# Editing a minibinder against a LysR-family regulator

The target was a LysR-family transcriptional regulator from Bacillota, possibly a single domain of it. The binder was a 67-residue minibinder with two helices.

Target: MDFSSLRALCVVIDCGSISKAARKLFVSQPSLSVKIRDLESHFQTTLLERTNKGIRPTEAGLMVYQHAQKMLSLEESIERKLDKTKSQEQQLTVGTSTTLGDYALPCTVYNFQEKYPHYKILLEITDSEQVINMVLDQRVELGLIEGPISAEMREKLRQEGIKTRRVATSELIVVVPYNEYWQNIDSISMEKEFTSLPLVIRKKGSGIRTTLEMALHKYGLSLDHLNVVLELNTTNAMVAAVEANKGVTLLPEMAIRKELHYKTLKKITIENVTLRHHFTTLYYPGKSEKEVHSIFLNFLHSRERGFC

Starting binder: MSEKEKQFRKRMFKIFKYDLEDQVDSLIDSVLNGDGDMSFEEFIEQLEKIVRETIEDFKELVEYEPQ

Modelled complex:
């Protein structure tokens, strides 16, 4: 068993096809198949199975895949730490959820690099669930998420030696189209009005969705009690749907400042309800091998961070 | 009370303990390893904020988590 065989397995699973994986790895398909068979012989079990839709992992294959991703990330970390180029020593990749990544951190990164012009911060923007996985897999050294963290996930982060720190708190607001119907409505009731509105929501894994679910639970409600009409993957898609009068949604105000200014969208509130939306830094404690890690972590939690 | 309820309470108290420790340790580390810019008044304000926020998070967690 070696890292080359583990990488081969991961690429085959990601592609769903041995031929596509062979192209990506710049090897022949027979050579790739040998690597997979050698790995299966090592573990004394099959790791892949052929289906009508292509290649997928077996139960054992999925378990090996998940652990192999961590092992390959650690191998990559070794290569980065041994890379003595000035650029690599002074560069940090930060995993971030979409709200901070799109609407707050670009200004923070600018301010940081203005103060420390020899450092470079790279943002990898995805949803909160994927950021958590990136930190757990050591694909990034620092993560920023939004929304609540379950007790189970808090326990897992602790077992892996990952600490959390609140970086900010905001609120979700109800976002409606700016039109004659809504222009004179500033608030609505939870049970009589909000539950019947055509609601556009995010996919599972979004911190915005999780904040909504937690808030509903306080009122004995779930998404099943709401009139969900669309499930969309991006803030831009949600904004477009609401602007087209296809529903209403929930967003942090920072995500729609332009739409509020140009009066294409309007914010309203839910009577006696505050939807608190938390932002949290995930990090490994202790002295980092990269100076930029500690400096940026401290900057992010300082008064100088300068969200947009 | 039931053994199941006792285990749930212990679980929730452990999470609270670790969350509070992490926030306080982070604040203290930034003060001790920083430039010394933080006044005692600022430190007290930040500590009060951490405790308040951690209590709020704990209330939400206990209410939301299944028993």
């Amino acid at each position: 068993m070696d890292f080359s065989s583990l990488r081969a397995l991961c690429v085959v699973i990601d592609c769903g096809s041995i031929s596509k994986a062979a192209r990506k790895l710049f090897v022949s398909q027979p050579s790739l198949s040998v690597k997979i068979r050698d790995l299966e012989s090592h573990f004394q079990t099959t790791l892949l199975e052929r289906t009508n839709k292509g290649i997928r992992p077996t139960e054992a294959g999925l378990m090996v895949y998940q652990h192999a991703q961590k092992m390959l990330s650690l191998e990559e970390s070794i290569e980065r730490k041994l890379d003595k180029t000035k650029s690599q020593e002074q560069q940090l990749t930060v995993g971030t959820s979409t709200t901070l990544g799109d609407y707050a951190l670009p200004c923070t990164v600018y301010n940081f690099q203005e103060k420390y012009p020899h450092y470079k911060i790279l943002l990898e923007i995805t949803d909160s669930e994927q950021v958590i996985n990136m930190v757990l897999d050591q694909r990034v050294e620092l993560g920023l998420i939004e929304g609540p963290i379950s007790a189970e996930m808090r326990e897992k982060l602790r077992q892996e030696g990952i600490k959390t720190r609140r970086v900010a708190t905001s609120e979700l607001i109800v976002v409606v189209p700016y039109n004659e119907y809504w222009q004179n409505i500033d608030s609505i009731s939870m049970e009589k009005e909000f539950t019947s509105l055509p609601l556009v929501i995010r996919k599972k894994g979004s911190g915005i969705r999780t904040t909504l679910e937690m808030a509903l639970h306080k009122y004995g409600l779930s998404l099943d009690h709401l009139n969900v009409v669309l499930e969309l993957n991006t803030t831009n898609a949600m904004v477009a749907a609401v602007e087209a009068n296809k529903g209403v949604t929930l967003l942090p105000e920072m995500a729609i400042r332009k739409e509020l200014h140009y009066k294409t969208l309007k914010k309203i509130t839910i009577e006696n309800v505050t939807l608190r939306h938390h932002f949290t830094t995930l990090y490994y404690p202790g002295k980092s091998e990269k100076e930029v890690h500690s400096i940026f972590l401290n900057f992010l939690h300082s008064r100088e961070r300068g969200f947009c | 009370m039931s053994e199941k309820e006792k285990q749930f309470r212990k679980r929730m108290f452990k999470i609270f303990k670790y969350d509070l420790e992490d926030q306080v340790d982070s604040l203290i580390d930034s003060v001790l390893n920083g430039d010394g810019d933080m006044s005692f008044e600022e430190f007290i304000e930040q500590l009060e904020k951490i405790v308040r926020e951690t209590i709020e998070d704990f209330k939400e967690l206990v209410e939301y988590e299944p028993q």

The site was largely basic. It included the target's helical R154, R158 and K218, strand residues K163, R165, R166 and R276, and loop residue R303. All structures and binding changes were computed, and none was confirmed by measurement. Each variant was compared with the template, the best design up to that point.

## 1. D19V and L61H

Binder D19 formed a salt bridge with target R154, and L61 in helix 2 packed against target A151. The variant's predicted grip loosened. No reliable pose emerged, so neither edit could be singled out.

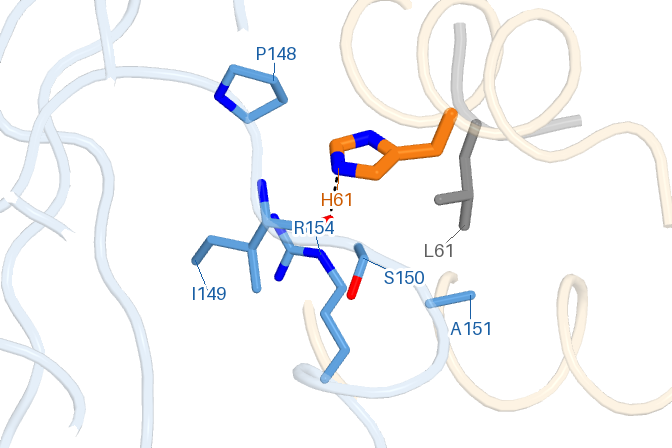
L61H near target A151 and R154, with the old side chain gray, the new one orange and target residues blue. Here and below, any dashes link polar atoms that lie close in one sampled model; the text counts only contacts that most of the models share.

## 2. E63K and E65I

Binder E63 lay against target K218, while loop residue E65 touched target A151 and hydrogen-bonded to its backbone. Predicted affinity was severely compromised. The pose was uncertain, though a lysine beside K218 may have been repelled.

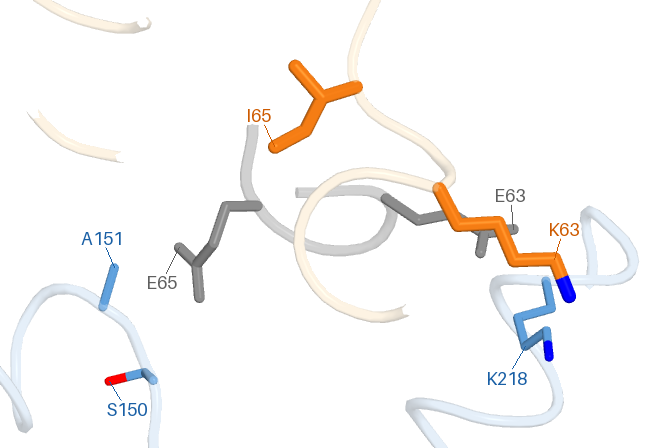
E63K and E65I, laid onto the template's pose, near target S150, A151 and K218.

## 3. Q23E and S26D

In helix 1, Q23 hydrogen-bonded to the backbone of target T164 and R166, and S26 to target R165. The prediction was a probable impairment. Acids might seem suited to these arginines, and without a trustworthy pose the loss went unexplained.

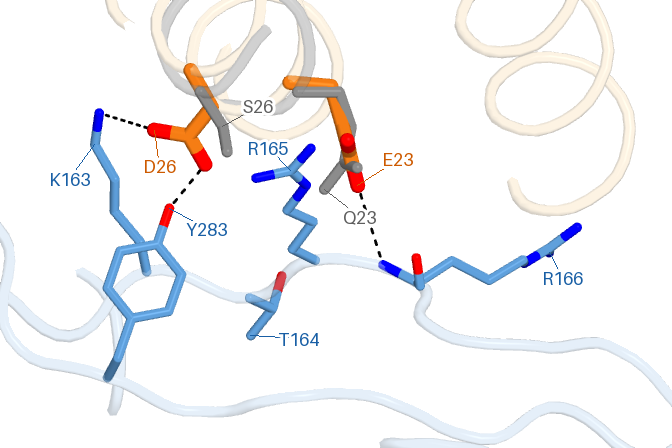
Q23E and S26D beside target T164, R165 and R166.

## 4. E53N and E65R

Binder E53 formed a salt bridge with target R166, and E65 held target A151. The variant was expected to bind about as tightly as the template, which was retained. N53 hydrogen-bonded to R166, while R65 only grazed target H217. Neither glutamate appeared essential.

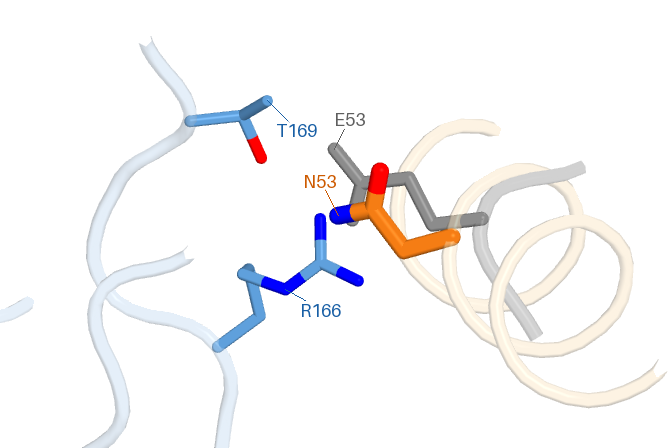
E53N beside target R166 and T169.

## 5. E42Q and L61N

Binder E42 paired with target R303, and L61 rested on target A151. The model showed a loss in affinity and no dependable pose. Both polar replacements of L61 had now accompanied losses, hinting that its hydrophobic packing mattered.

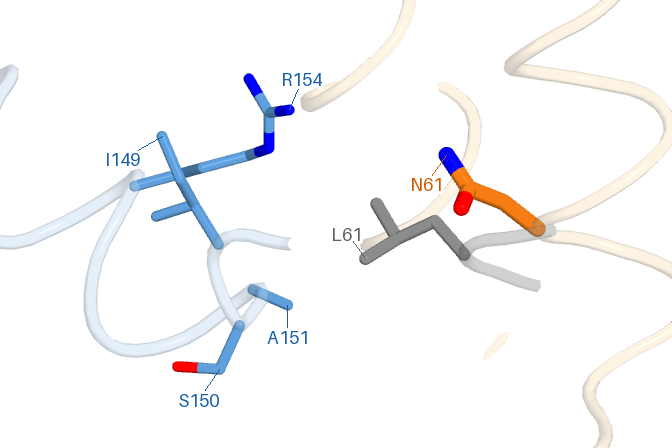
L61N near target A151 and R154.

## 6. Y18W and D22Y

Binder Y18 packed against target R158, and D22 formed a salt bridge with target K163. The modelled grip loosened, and the binder could not be placed with confidence. Losing the acid beside K163 was one possible cause.

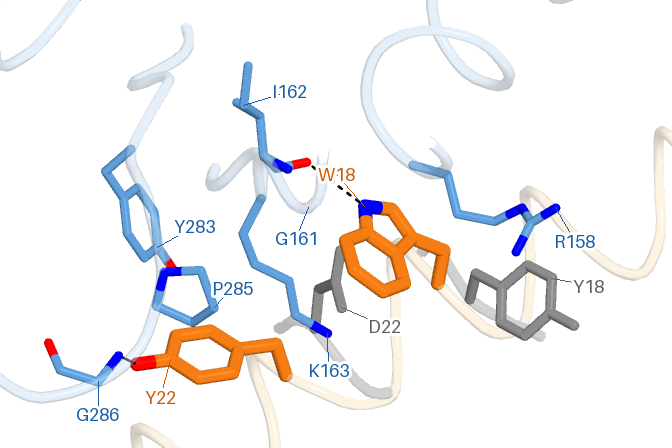
Y18W and D22Y near target R158, K163 and Y283.

## 7. Y18E and Q23N

Binder Y18 leaned on target R158, and Q23 bonded to the backbone of target T164 and R166. Predicted affinity was roughly conserved, and the template stood. E18 formed a salt bridge with R158, perhaps compensating for the lost ring. The shorter N23 kept the R166 bond but not the one to T164.

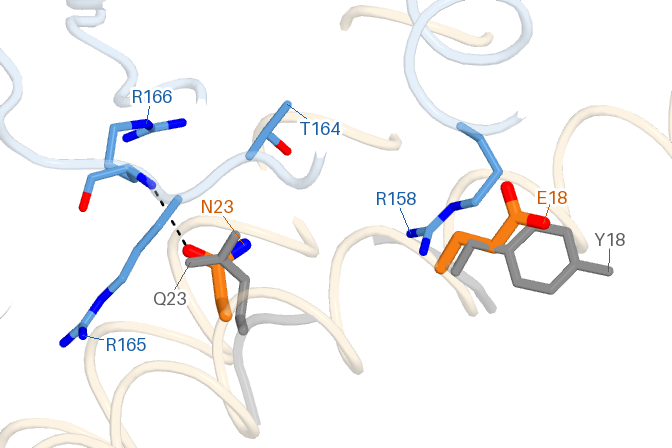
Y18E and Q23N with target R158, T164, R165 and R166.

## 8. Y18W and Q23N

The same two residues, facing target R158 and the T164–R166 strand, were edited again. The prediction was a probable improvement, and this variant became the template.

W18 packed against both E155 and R158 of the target, N23 behaved as before, and binder D22 picked up the T164 backbone bond. Only position 18 differed from variant 7, so tryptophan outperformed glutamate, probably because its broad ring covered more of the target helix. This also pointed to D22Y as the liability in variant 6.

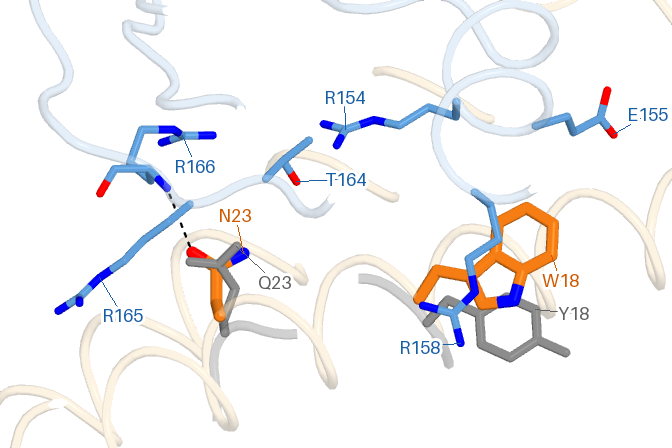
Y18W and Q23N with target E155, R158, R165 and R166.

## 9. S26G and E56I

Binder S26 hydrogen-bonded to target R165, and E56 formed a salt bridge with target R276. The variant was expected to bind much more tightly, and both edits were carried forward.

G26 bonded to R165 through its backbone, and binder S30 gained a bond to the same arginine. I56 still packed against R276, which binder D57 and E60 already paired with. Glycine may have made room for R165, while isoleucine may have suited the aliphatic stem of R276. Their contributions were not separated.

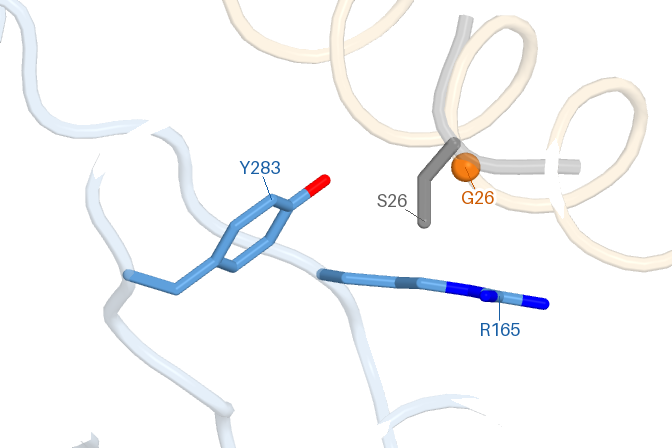
S26G beside target R165 and Y283.

## 10. D19N and S30T

Binder D19 paired with target R154, and S30 hydrogen-bonded to target R165. The model showed a gain in affinity, and both edits joined the template.

N19 held R154 through a hydrogen bond, and W18 gained contacts with that arginine. T30 bonded to both R165 and target N298. This wider network plausibly explained the gain, although binder K17 now sat near the like-charged target R158.

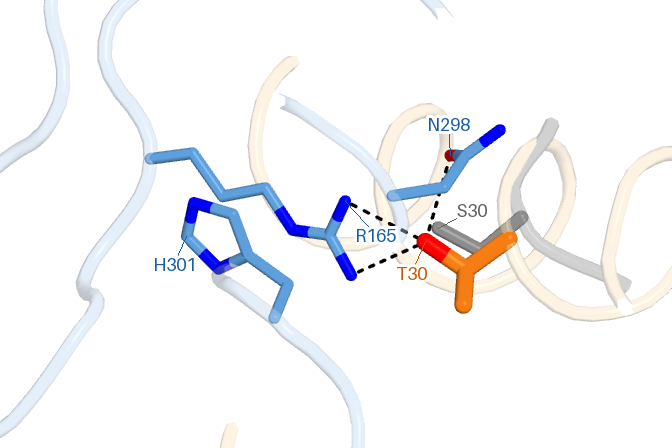
S30T with target R165, N298 and H301.

## 11. D29E and E42Q

Binder D29 only brushed target N298, and E42 paired with target R303. The predicted grip neither tightened nor loosened, so the template was kept. E29 remained marginal and Q42 scarcely reached R303. That salt bridge seemed dispensable, casting further suspicion on L61N in variant 5.

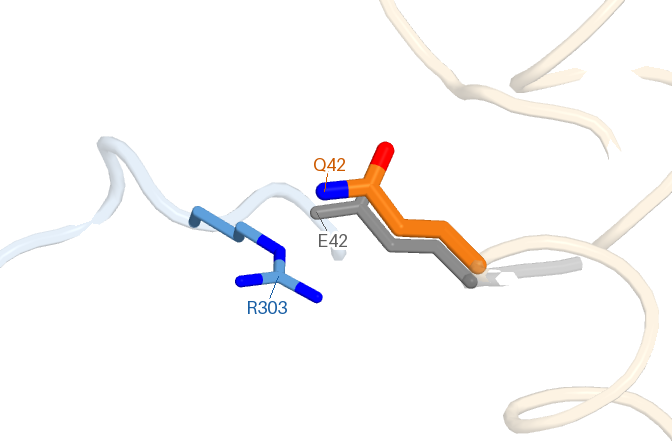
E42Q beside target R303.

## 12. N19V and E60D

Binder N19 hydrogen-bonded to target R154, and E60 formed a salt bridge with target R276. Computed affinity was about conserved, and neither edit was kept. V19 packed against R154, while D60 paired with both R276 and target K218, perhaps offsetting the contacts that W18 and D22 lost with R154. Valine's tolerance here suggested that L61H had hurt variant 1.

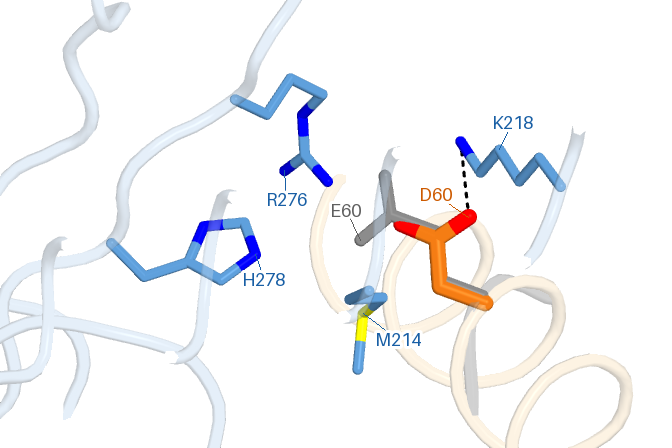
E60D among target M214, K218, R276 and H278.

## 13. L27E and E60V

Binder L27 made only slight contact with target R165, and E60 paired with target R276. The prediction was a probable impairment. E27 gained a salt bridge with R165, but V60 gave up R276 for packing against target M214. Losing the acid at 60 may have been costly, or replacing L27 may have disturbed the binder's own packing.

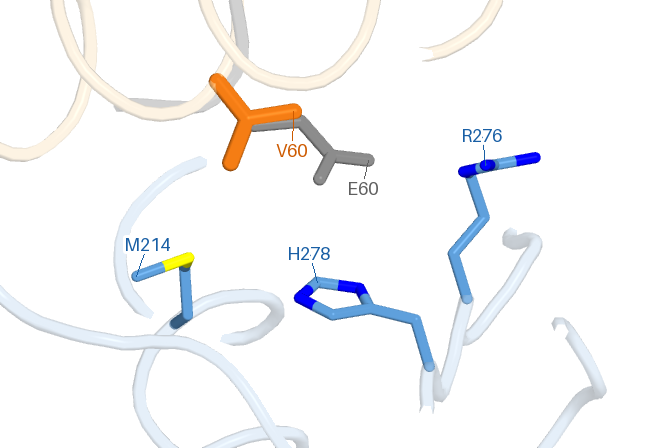
E60V near target M214, R276 and H278.

## 14. E21K and D22S

Binder E21 paired with target R158. D22 paired with target R154, packed against K163 and bonded to the T164 backbone. The variant was expected to bind far more weakly. K21 found no stable partner, and S22 hardly reached the strand. Removing two acids and adding a lysine probably suited this basic patch poorly.

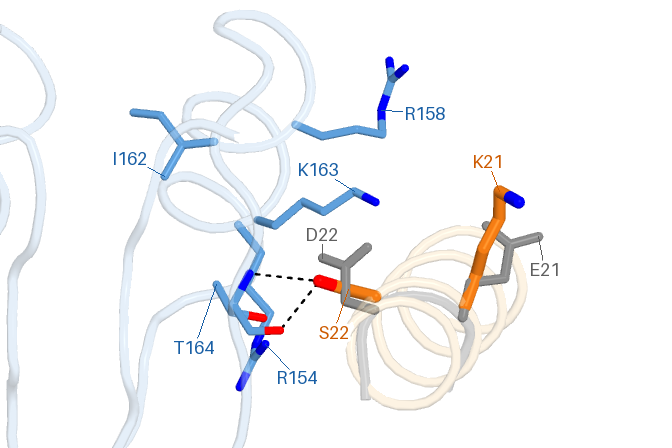
E21K and D22S near target R154, R158, K163 and T164.

## 15. E21Y and E53M

Binder E21 paired with target R158, while E53 by now only skimmed target R166, T169 and R276. The model showed a loss in affinity. M53 packed against R166, but Y21 made no lasting contact. As in variant 14, the missing E21 salt bridge was a likely, though not isolated, cause.

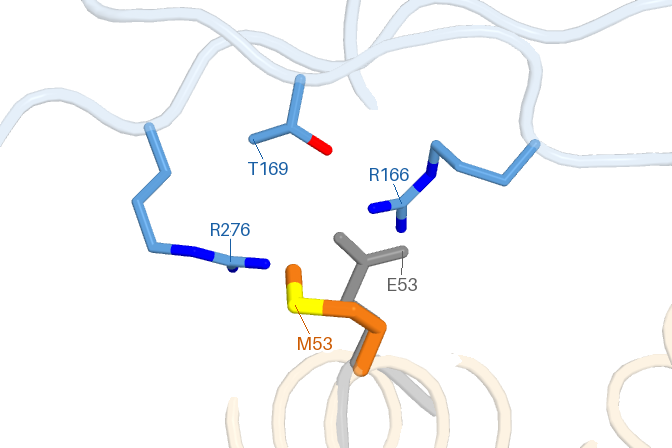
E53M near target R166, T169 and R276.

## The best design

Variant 10 was best overall, carrying Y18W, D19N, Q23N, S26G, S30T and E56I. It had a confidently modelled interface and was predicted to bind far better than the start.

Final binder: MSEKEKQFRKRMFKIFKWNLEDNVDGLIDTVLNGDGDMSFEEFIEQLEKIVRETIIDFKELVEYEPQ

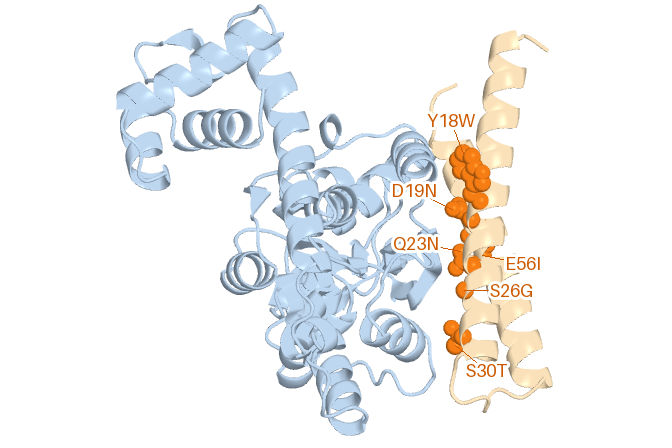
The final complex, with the target pale blue, the binder pale orange and changed side chains as orange spheres.

## What this target wants

On binder helix 1, the predictions favored tryptophan at 18 against target R154, E155 and R158, with acids at 21 and 22 for R158 and R154. Neutral residues served at 19 and 23. Glycine at 26 and threonine at 30 suited target R165.

On helix 2, they favored isoleucine at 56 and an acid at 60 around target R276, with leucine retained at 61. The glutamates at 42, 53 and 65 appeared more negotiable.

The predictions argued against lysine at 21 or 63, polar residues at 61, and removing the acids at 21, 22 or 60. Extra acids were not automatically useful, since variants adding them at 23 and 26, or at 27, fared worse. Because edits came in pairs, most of these preferences remained inferences.